Interviewer: What chemical problem does this site pose for a binder?

Designer: The target, a DUF7839 domain-containing protein from a Euryarchaeota archaeon, presents hydrophobic patches among charged, mostly acidic side chains and exposed backbone groups. A binder has to cover the greasy parts while giving the polar groups partners to replace the water they lose.

Interviewer: The target sequence, possibly one domain of the protein, is: MAFIETTAALAGNTIRSGNKVGLFMEDGVLVAFAGRSSPSSGVAVHDATKGELLAVRSLEGIVALRPGRIIIGRVSPRAAGRRAVPGAAAKRVLRDADEFIVAALDVGGLAAAKELGLKPRIEFGVVPAAVEAAERGVNVLLLAPEERAVEAVQAIEAANAKLEDKIPYESVALS

The starting minibinder, 80 residues long, is: RRRSYTYLKNDGDRFVLYFYLSSFGFFFLNRLKDRLGDKLSIEDIYVDDDGDLVVKLRYKNGDKTRYYIFYFDSDFRRFR

The two are predicted to dock like this:
């Protein structure tokens, strides 16, 4: 059994084994296209049609990505019928929400996402997934119950201890 | 940048890809589920004897079926 060093991508079109593919980052996932030029390229290990996973070998060129930033949006339970009044930091975060992939931690995070009209894209393994996303250049809005915000900070700090380019982060009250 | 390895194996009437990833990949799984939706189902999730997280997925699109087996190296297992 021989192992080939590869990278996992999604096929963006029909790809044949041996094709040179251009690689593009789409929402933190590599997408490969046969016949499309990119600064980052590789060679398909097998056939794939659009939407299938593709193993890519012989990577050349790298899009240099700075780490994304993480905003920990702290949320708390609300009394029935009450709404939190957002402060300036919360208003800024919500104004720019399309810059972020939303991560929802616990039922409190999911409820907050629903209340705020945000669609979570990270719903399980949430804290490590947010850190991994940031390492790959993705900005994350992490909606976390107040009591779990410290866990999120600790995970980011642990990752940052090992990174040359640190993940920037801040904690803001959203409620 | 973390390295990954793969090999391709036909296993009876199944097309199977094995991905050996050097990082814990919950983000990748979240994104894969989001993009592939109903075409992707989870066959199994477990931690193997080497401490790797193993995720077995089935991809189905019309009559086409593919199996993806991911081995994620868990950093938590290396800090024992």

Designer: Every structure and effect on binding here comes from a prediction model, so each is presumably a sensible guess, but none is a measurement. Each trial mutates the reference, meaning the best design so far, and is compared with it.

Interviewer: What do F27A and N30E do to the starting binder?

Designer: They make it a much poorer predicted binder. In the binder's helix, Phe27 nestles among target residues including Ile122, Ala129 and Ala133, while Asn30 hydrogen-bonds to the backbone of target Glu123 and Phe124. The variant cannot be placed reliably. Alanine probably leaves a cavity, and glutamate lacks asparagine's hydrogen-bond donor, but either could be responsible.

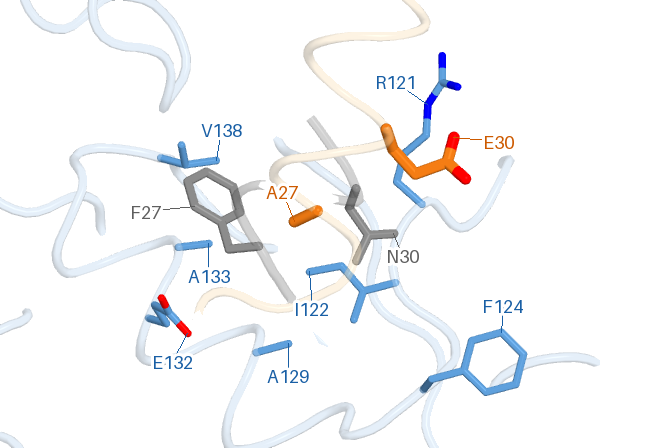
F27A and N30E near target Ile122, Phe124 and Ala129, with old side chains gray, new ones orange and target residues blue. Throughout, dashed lines are the polar contacts of just the one model drawn; a bond that most other predictions lack is treated as absent in the text.

Interviewer: How about Y5M with F27N?

Designer: That pair is expected to hurt. Binder Tyr5 normally lies against target Phe3 and Glu5. The new contacts are uncertain, but two aromatic rings disappear, and a small polar asparagine seems ill suited to the hydrophobic pocket that binder Phe27 fills.

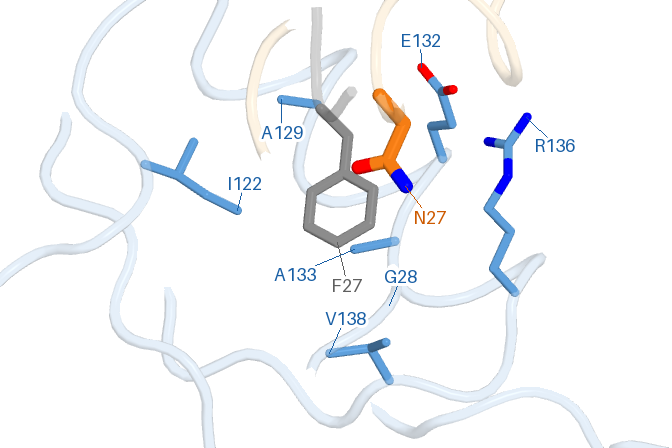
F27N, laid onto the earlier design's pose, among target Ile122, Ala129, Ala133 and Arg136.

Interviewer: And L17F with F24D?

Designer: Predicted binding is about the same, so the reference stays. Binder Phe17 only grazes target His46, where leucine sat snugly. Binder Asp24 makes more contact with target Glu132 than phenylalanine did, but approaches the like charge of target Glu135. Binder Tyr20 also leaves target Phe3. The contacts don't explain why these apparent costs are tolerated.

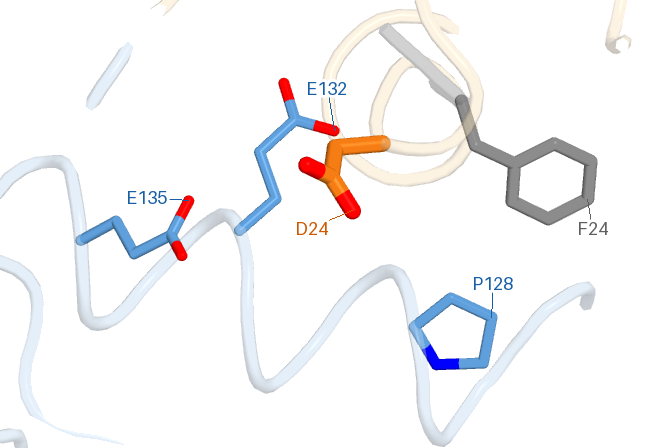
F24D beside target Pro128, Glu132 and Glu135.

Interviewer: What happens with S4T and D34E?

Designer: They are expected to make little difference, and neither is kept. Binder Glu34 preserves aspartate's salt bridge to target Arg121 and also rests against that side chain, so either acid seems to serve. Binder Thr4 loses serine's backbone hydrogen bond to target Thr6, without an evident net penalty.

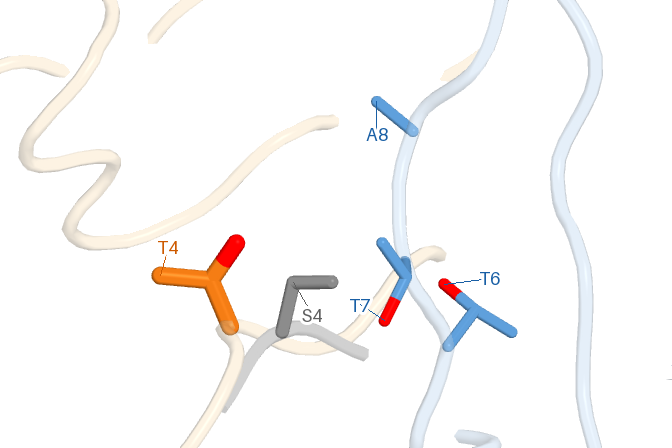
S4T alongside target Thr6, Thr7 and Ala8.

Interviewer: What about T6F and L32A?

Designer: This variant is expected to be a weaker binder. The binder's Thr6 pairs its backbone with target Ile4 and contacts target Thr6 and Ala55, while binder Leu32 meets target Leu53. No dependable arrangement emerges after mutation. Phenylalanine may crowd the strand pairing, or alanine may leave a hydrophobic patch uncovered.

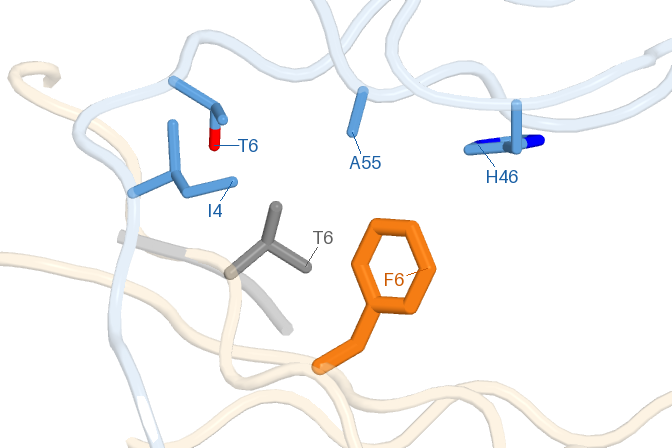
T6F, superimposed on the earlier design's pose, near target Ile4, Thr6, His46 and Ala55.

Interviewer: How does the trial with F24N and F26L fare?

Designer: It gives a comparable predicted binder, leaving the reference unchanged. Binder Asn24 settles against target Glu132, which phenylalanine only brushed. Binder Leu26 gives up target Phe124 and Gly125, keeps Ala129, and gains Pro128 and a backbone hydrogen bond to Glu132. Binder Phe27 also reaches target Val138. The gains and losses plausibly cancel.

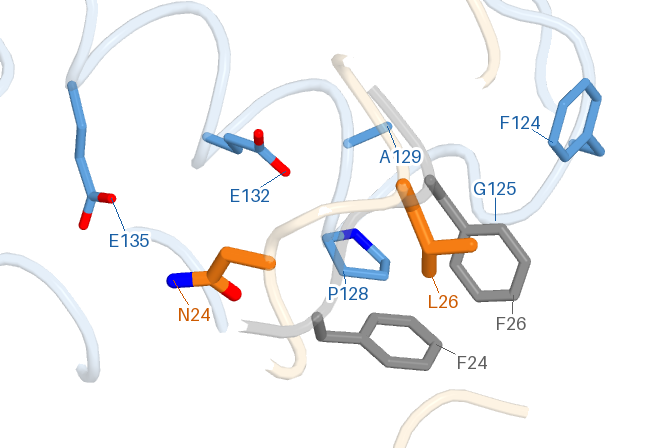
F26L and F24N near target Phe124, Pro128, Ala129 and Glu132.

Interviewer: And Y59L with K64Q?

Designer: The result is a poorer predicted binder. Binder Tyr59 and Lys64 both lean on target Glu52, and the lysine adds a salt bridge to it and a hydrogen bond to target Thr49. The variant's placement is uncertain, but neutral glutamine cannot supply that charge pairing, and leucine lacks tyrosine's broad ring.

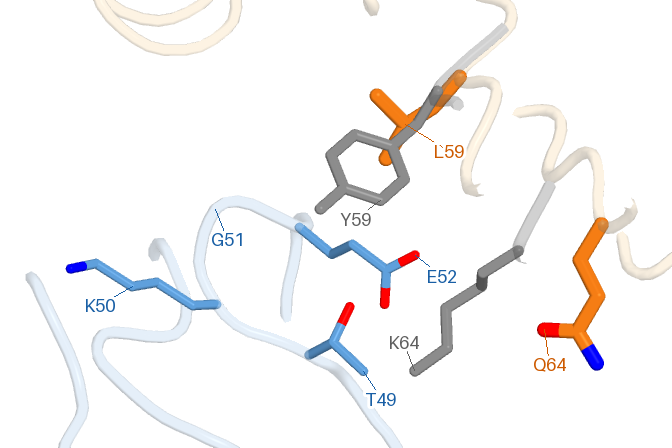
K64Q and Y59L beside target Thr49, Lys50, Gly51 and Glu52.

Interviewer: What comes of S4H with D34Y?

Designer: Together they are expected to hurt. Binder Ser4 made a backbone bond to target Thr6, and binder Asp34 paired with target Arg121. Without a trustworthy complex, I can only infer that losing the acid, or adding bulk at either position, is costly.

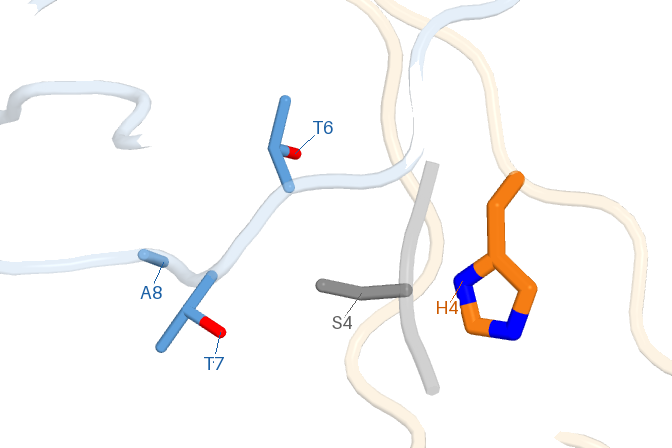
S4H, laid onto the earlier design's pose, beside target Thr6, Thr7 and Ala8.

Interviewer: What about S23E and Y68R?

Designer: That design is expected to be a weaker binder. Binder Tyr68 covers target Leu53 and hydrogen-bonds to its backbone, a double role that charged, flexible arginine may fill poorly. Binder Ser23 sits at the edge of target Glu132 and Arg136, where glutamate might be repelled by the acid. The new contacts are too uncertain to check either idea.

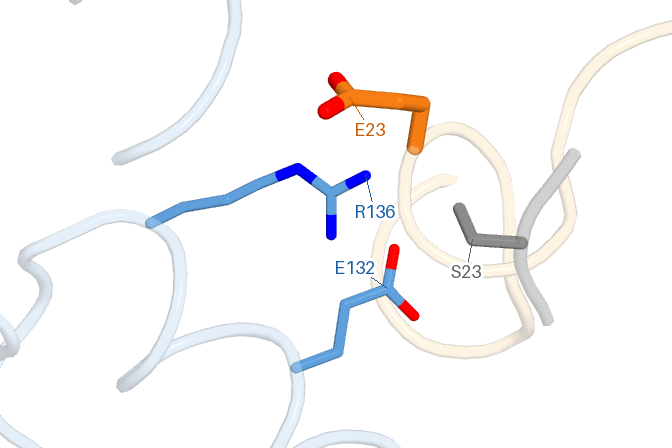
S23E, overlaid on the earlier design's pose, near target Glu132 and Arg136.

Interviewer: How do T6S and F24N fare?

Designer: They give a better predicted binder, which becomes the reference. Binder Ser6 keeps the backbone pairing with target Ile4, gives up target Ala55 and gains a hydrogen bond to target Thr6. Binder Asn24 replaces a scarcely engaged ring with an amide that touches target Pro128 and hydrogen-bonds to its backbone. Both new bonds may contribute. F24N made no net difference alongside F26L, but its contacts differed there, so serine cannot take sole credit.

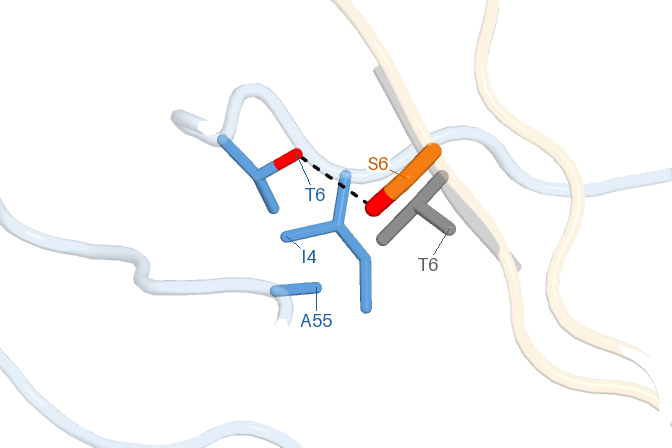
T6S among target Ile4, Thr6 and Ala55.

Interviewer: From that reference, what do D34S and R66L do?

Designer: They are expected to hurt. Binder Asp34 formed a salt bridge with target Arg121, and binder Arg66 with target Glu52; their replacements hardly reach those partners. Binder Ser4 and Asn24 also lose hydrogen bonds to the target's backbone. New contacts, including a hydrogen bond from binder Tyr59 to target Glu52, apparently fail to compensate.

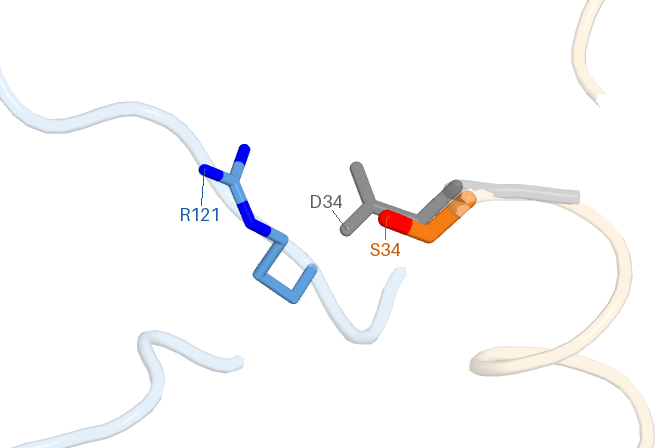
D34S opposite target Arg121.

Interviewer: And Y7R with Y20W?

Designer: This is expected to be a stronger binder, and both mutations carry forward. Binder Arg7 stays on target Met1 but drops tyrosine's contact with target Phe3. Binder Trp20 meets that phenylalanine, as Tyr20 did, and binder Tyr5 gains target Ile4. The larger indole may cover the target's ring more fully, though this trial doesn't isolate it.

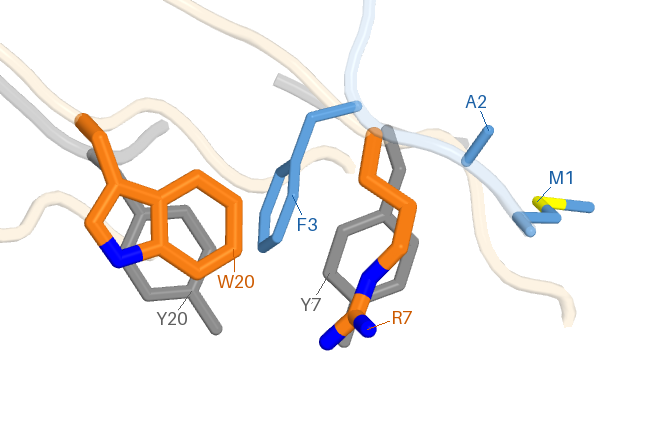
Y7R and Y20W around target Met1, Ala2 and Phe3.

Interviewer: What happens with R1E and F27P?

Designer: The variant is a far poorer predicted binder. Binder Arg1 has no consistent partner, whereas Phe27 by now also reaches target Ile101 and Val138 and hydrogen-bonds through its backbone to target Glu132. No reliable complex is predicted. Proline removes both the ring and the backbone NH and can distort a helix, making it the likelier cause, although the charge reversal may contribute.

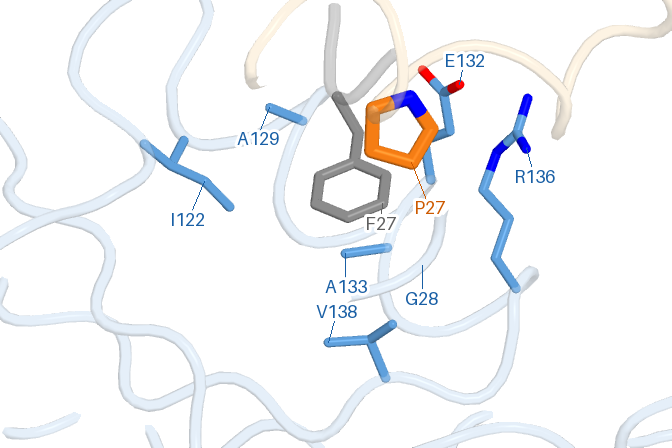
F27P, laid onto the earlier design's pose, among target Ile122, Ala129, Glu132 and Val138.

Interviewer: What about S6V with N24R?

Designer: They are expected to hurt a great deal. Binder Val6 contacts target Ala55 and has a backbone bond to target Thr6, but lacks serine's hydroxyl and loses the pairing with target Ile4. Binder Arg24 abandons target Pro128 for a salt bridge with target Glu135, while binder Arg2 loses its own bridge to that acid. Binder Ser4 and Arg31 lose hydrogen bonds too. The design seems to swap one salt bridge for another while shedding its hold on the target's backbone.

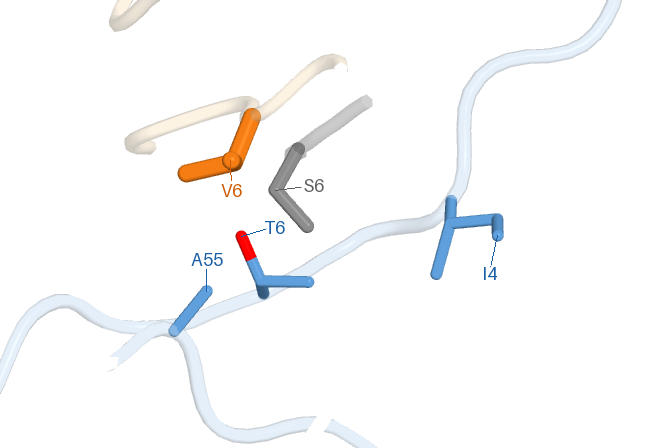
S6V among target Ile4, Thr6 and Ala55.

Interviewer: How about R7K and L8I?

Designer: These are expected to help, and the variant becomes the reference. Binder Lys7 contacts target Met1 just as arginine did. Binder Leu8 only skimmed target Met1 and His46, whereas Ile8 fits against target Val45 and His46. Isoleucine's branched shape suits a strand and may direct it toward that patch, but lysine's share remains unknown.

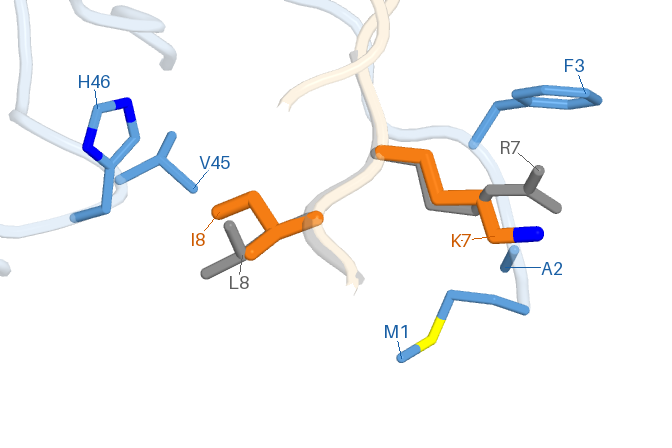
R7K and L8I near target Met1, Phe3, Val45 and His46.

Interviewer: What do S4T and D52F do?

Designer: They yield a poorer predicted binder. Binder Thr4 keeps the backbone bond to target Thr6 this time and adds contact with target Thr6 and Thr7. Binder position 52 has no regular target partner before or after. Elsewhere, binder Ser6 loses a backbone hydrogen bond to target Thr6, and binder Ser23 slips off target Glu132. Those shifts may matter, since the mutated residues' own contacts don't explain the decline.

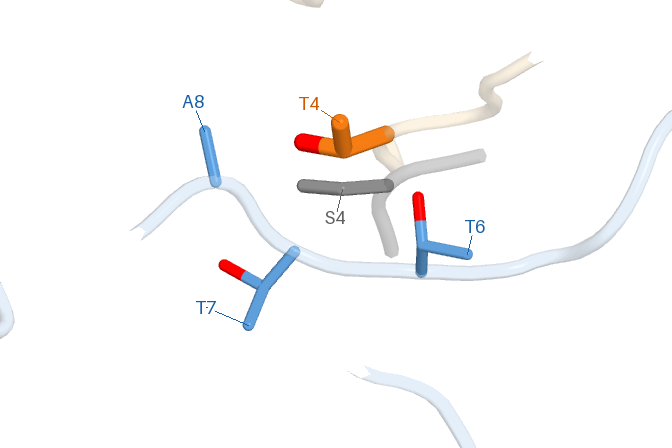
S4T next to target Thr6, Thr7 and Ala8.

Interviewer: And R2Y with I8E?

Designer: That is expected to be a much weaker binder. Binder Tyr2 rests on target Arg136 in place of arginine's salt bridge to target Glu135. Binder Glu8 retains only a glancing contact with target Val45 and His46, and binder Ser6 loses its backbone bond to target Thr6. A carboxylate probably suits that patch less than isoleucine, though the lost bridge could matter as much.

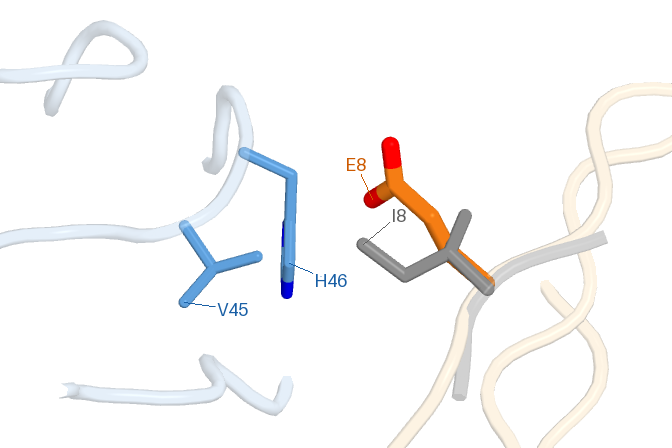
I8E beside target Val45 and His46.

Interviewer: Which design comes out best overall?

Designer: The one carrying T6S, Y7K, L8I, Y20W and F24N. It is a far better predicted binder than the start, with a confidently modelled interface. Its sequence is: RRRSYSKIKNDGDRFVLYFWLSSNGFFFLNRLKDRLGDKLSIEDIYVDDDGDLVVKLRYKNGDKTRYYIFYFDSDFRRFR

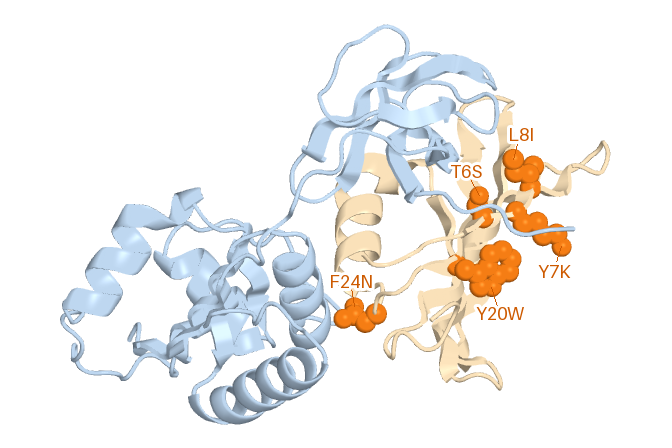
The whole final complex, with the target pale blue, the binder pale orange and side chains that differ from the start as orange spheres.

Interviewer: So what does this target want from a binder?

Designer: Since the mutations came in pairs, preferences at single positions are inferences. In the binder's helix, the predictions favor Phe27 in the pocket around target Ile122, Ala129 and Ala133: every variant with alanine, asparagine or proline there is a poorer predicted binder. They also favor keeping the amide of binder Asn30 against the target's backbone, and binder Leu32 and Tyr68 over target Leu53.

Along the binder's strands, they favor a small hydroxyl side chain at position 6, isoleucine at 8 against target Val45 and His46, and aromatic rings at 5 and 20 around target Phe3, with lysine accommodated at 7. In its loops, they favor Ser4 and Asn24, both hydrogen-bonded to the target's backbone.

Around these, they favor complementary charges: binder Arg2 for target Glu135, an acid at binder position 34 for target Arg121, and binder Lys64 and Arg66 for target Glu52. They disfavor removing those charges, placing an acid at binder position 8, or putting bulkier side chains at binder positions 4 and 6, where the two backbones meet.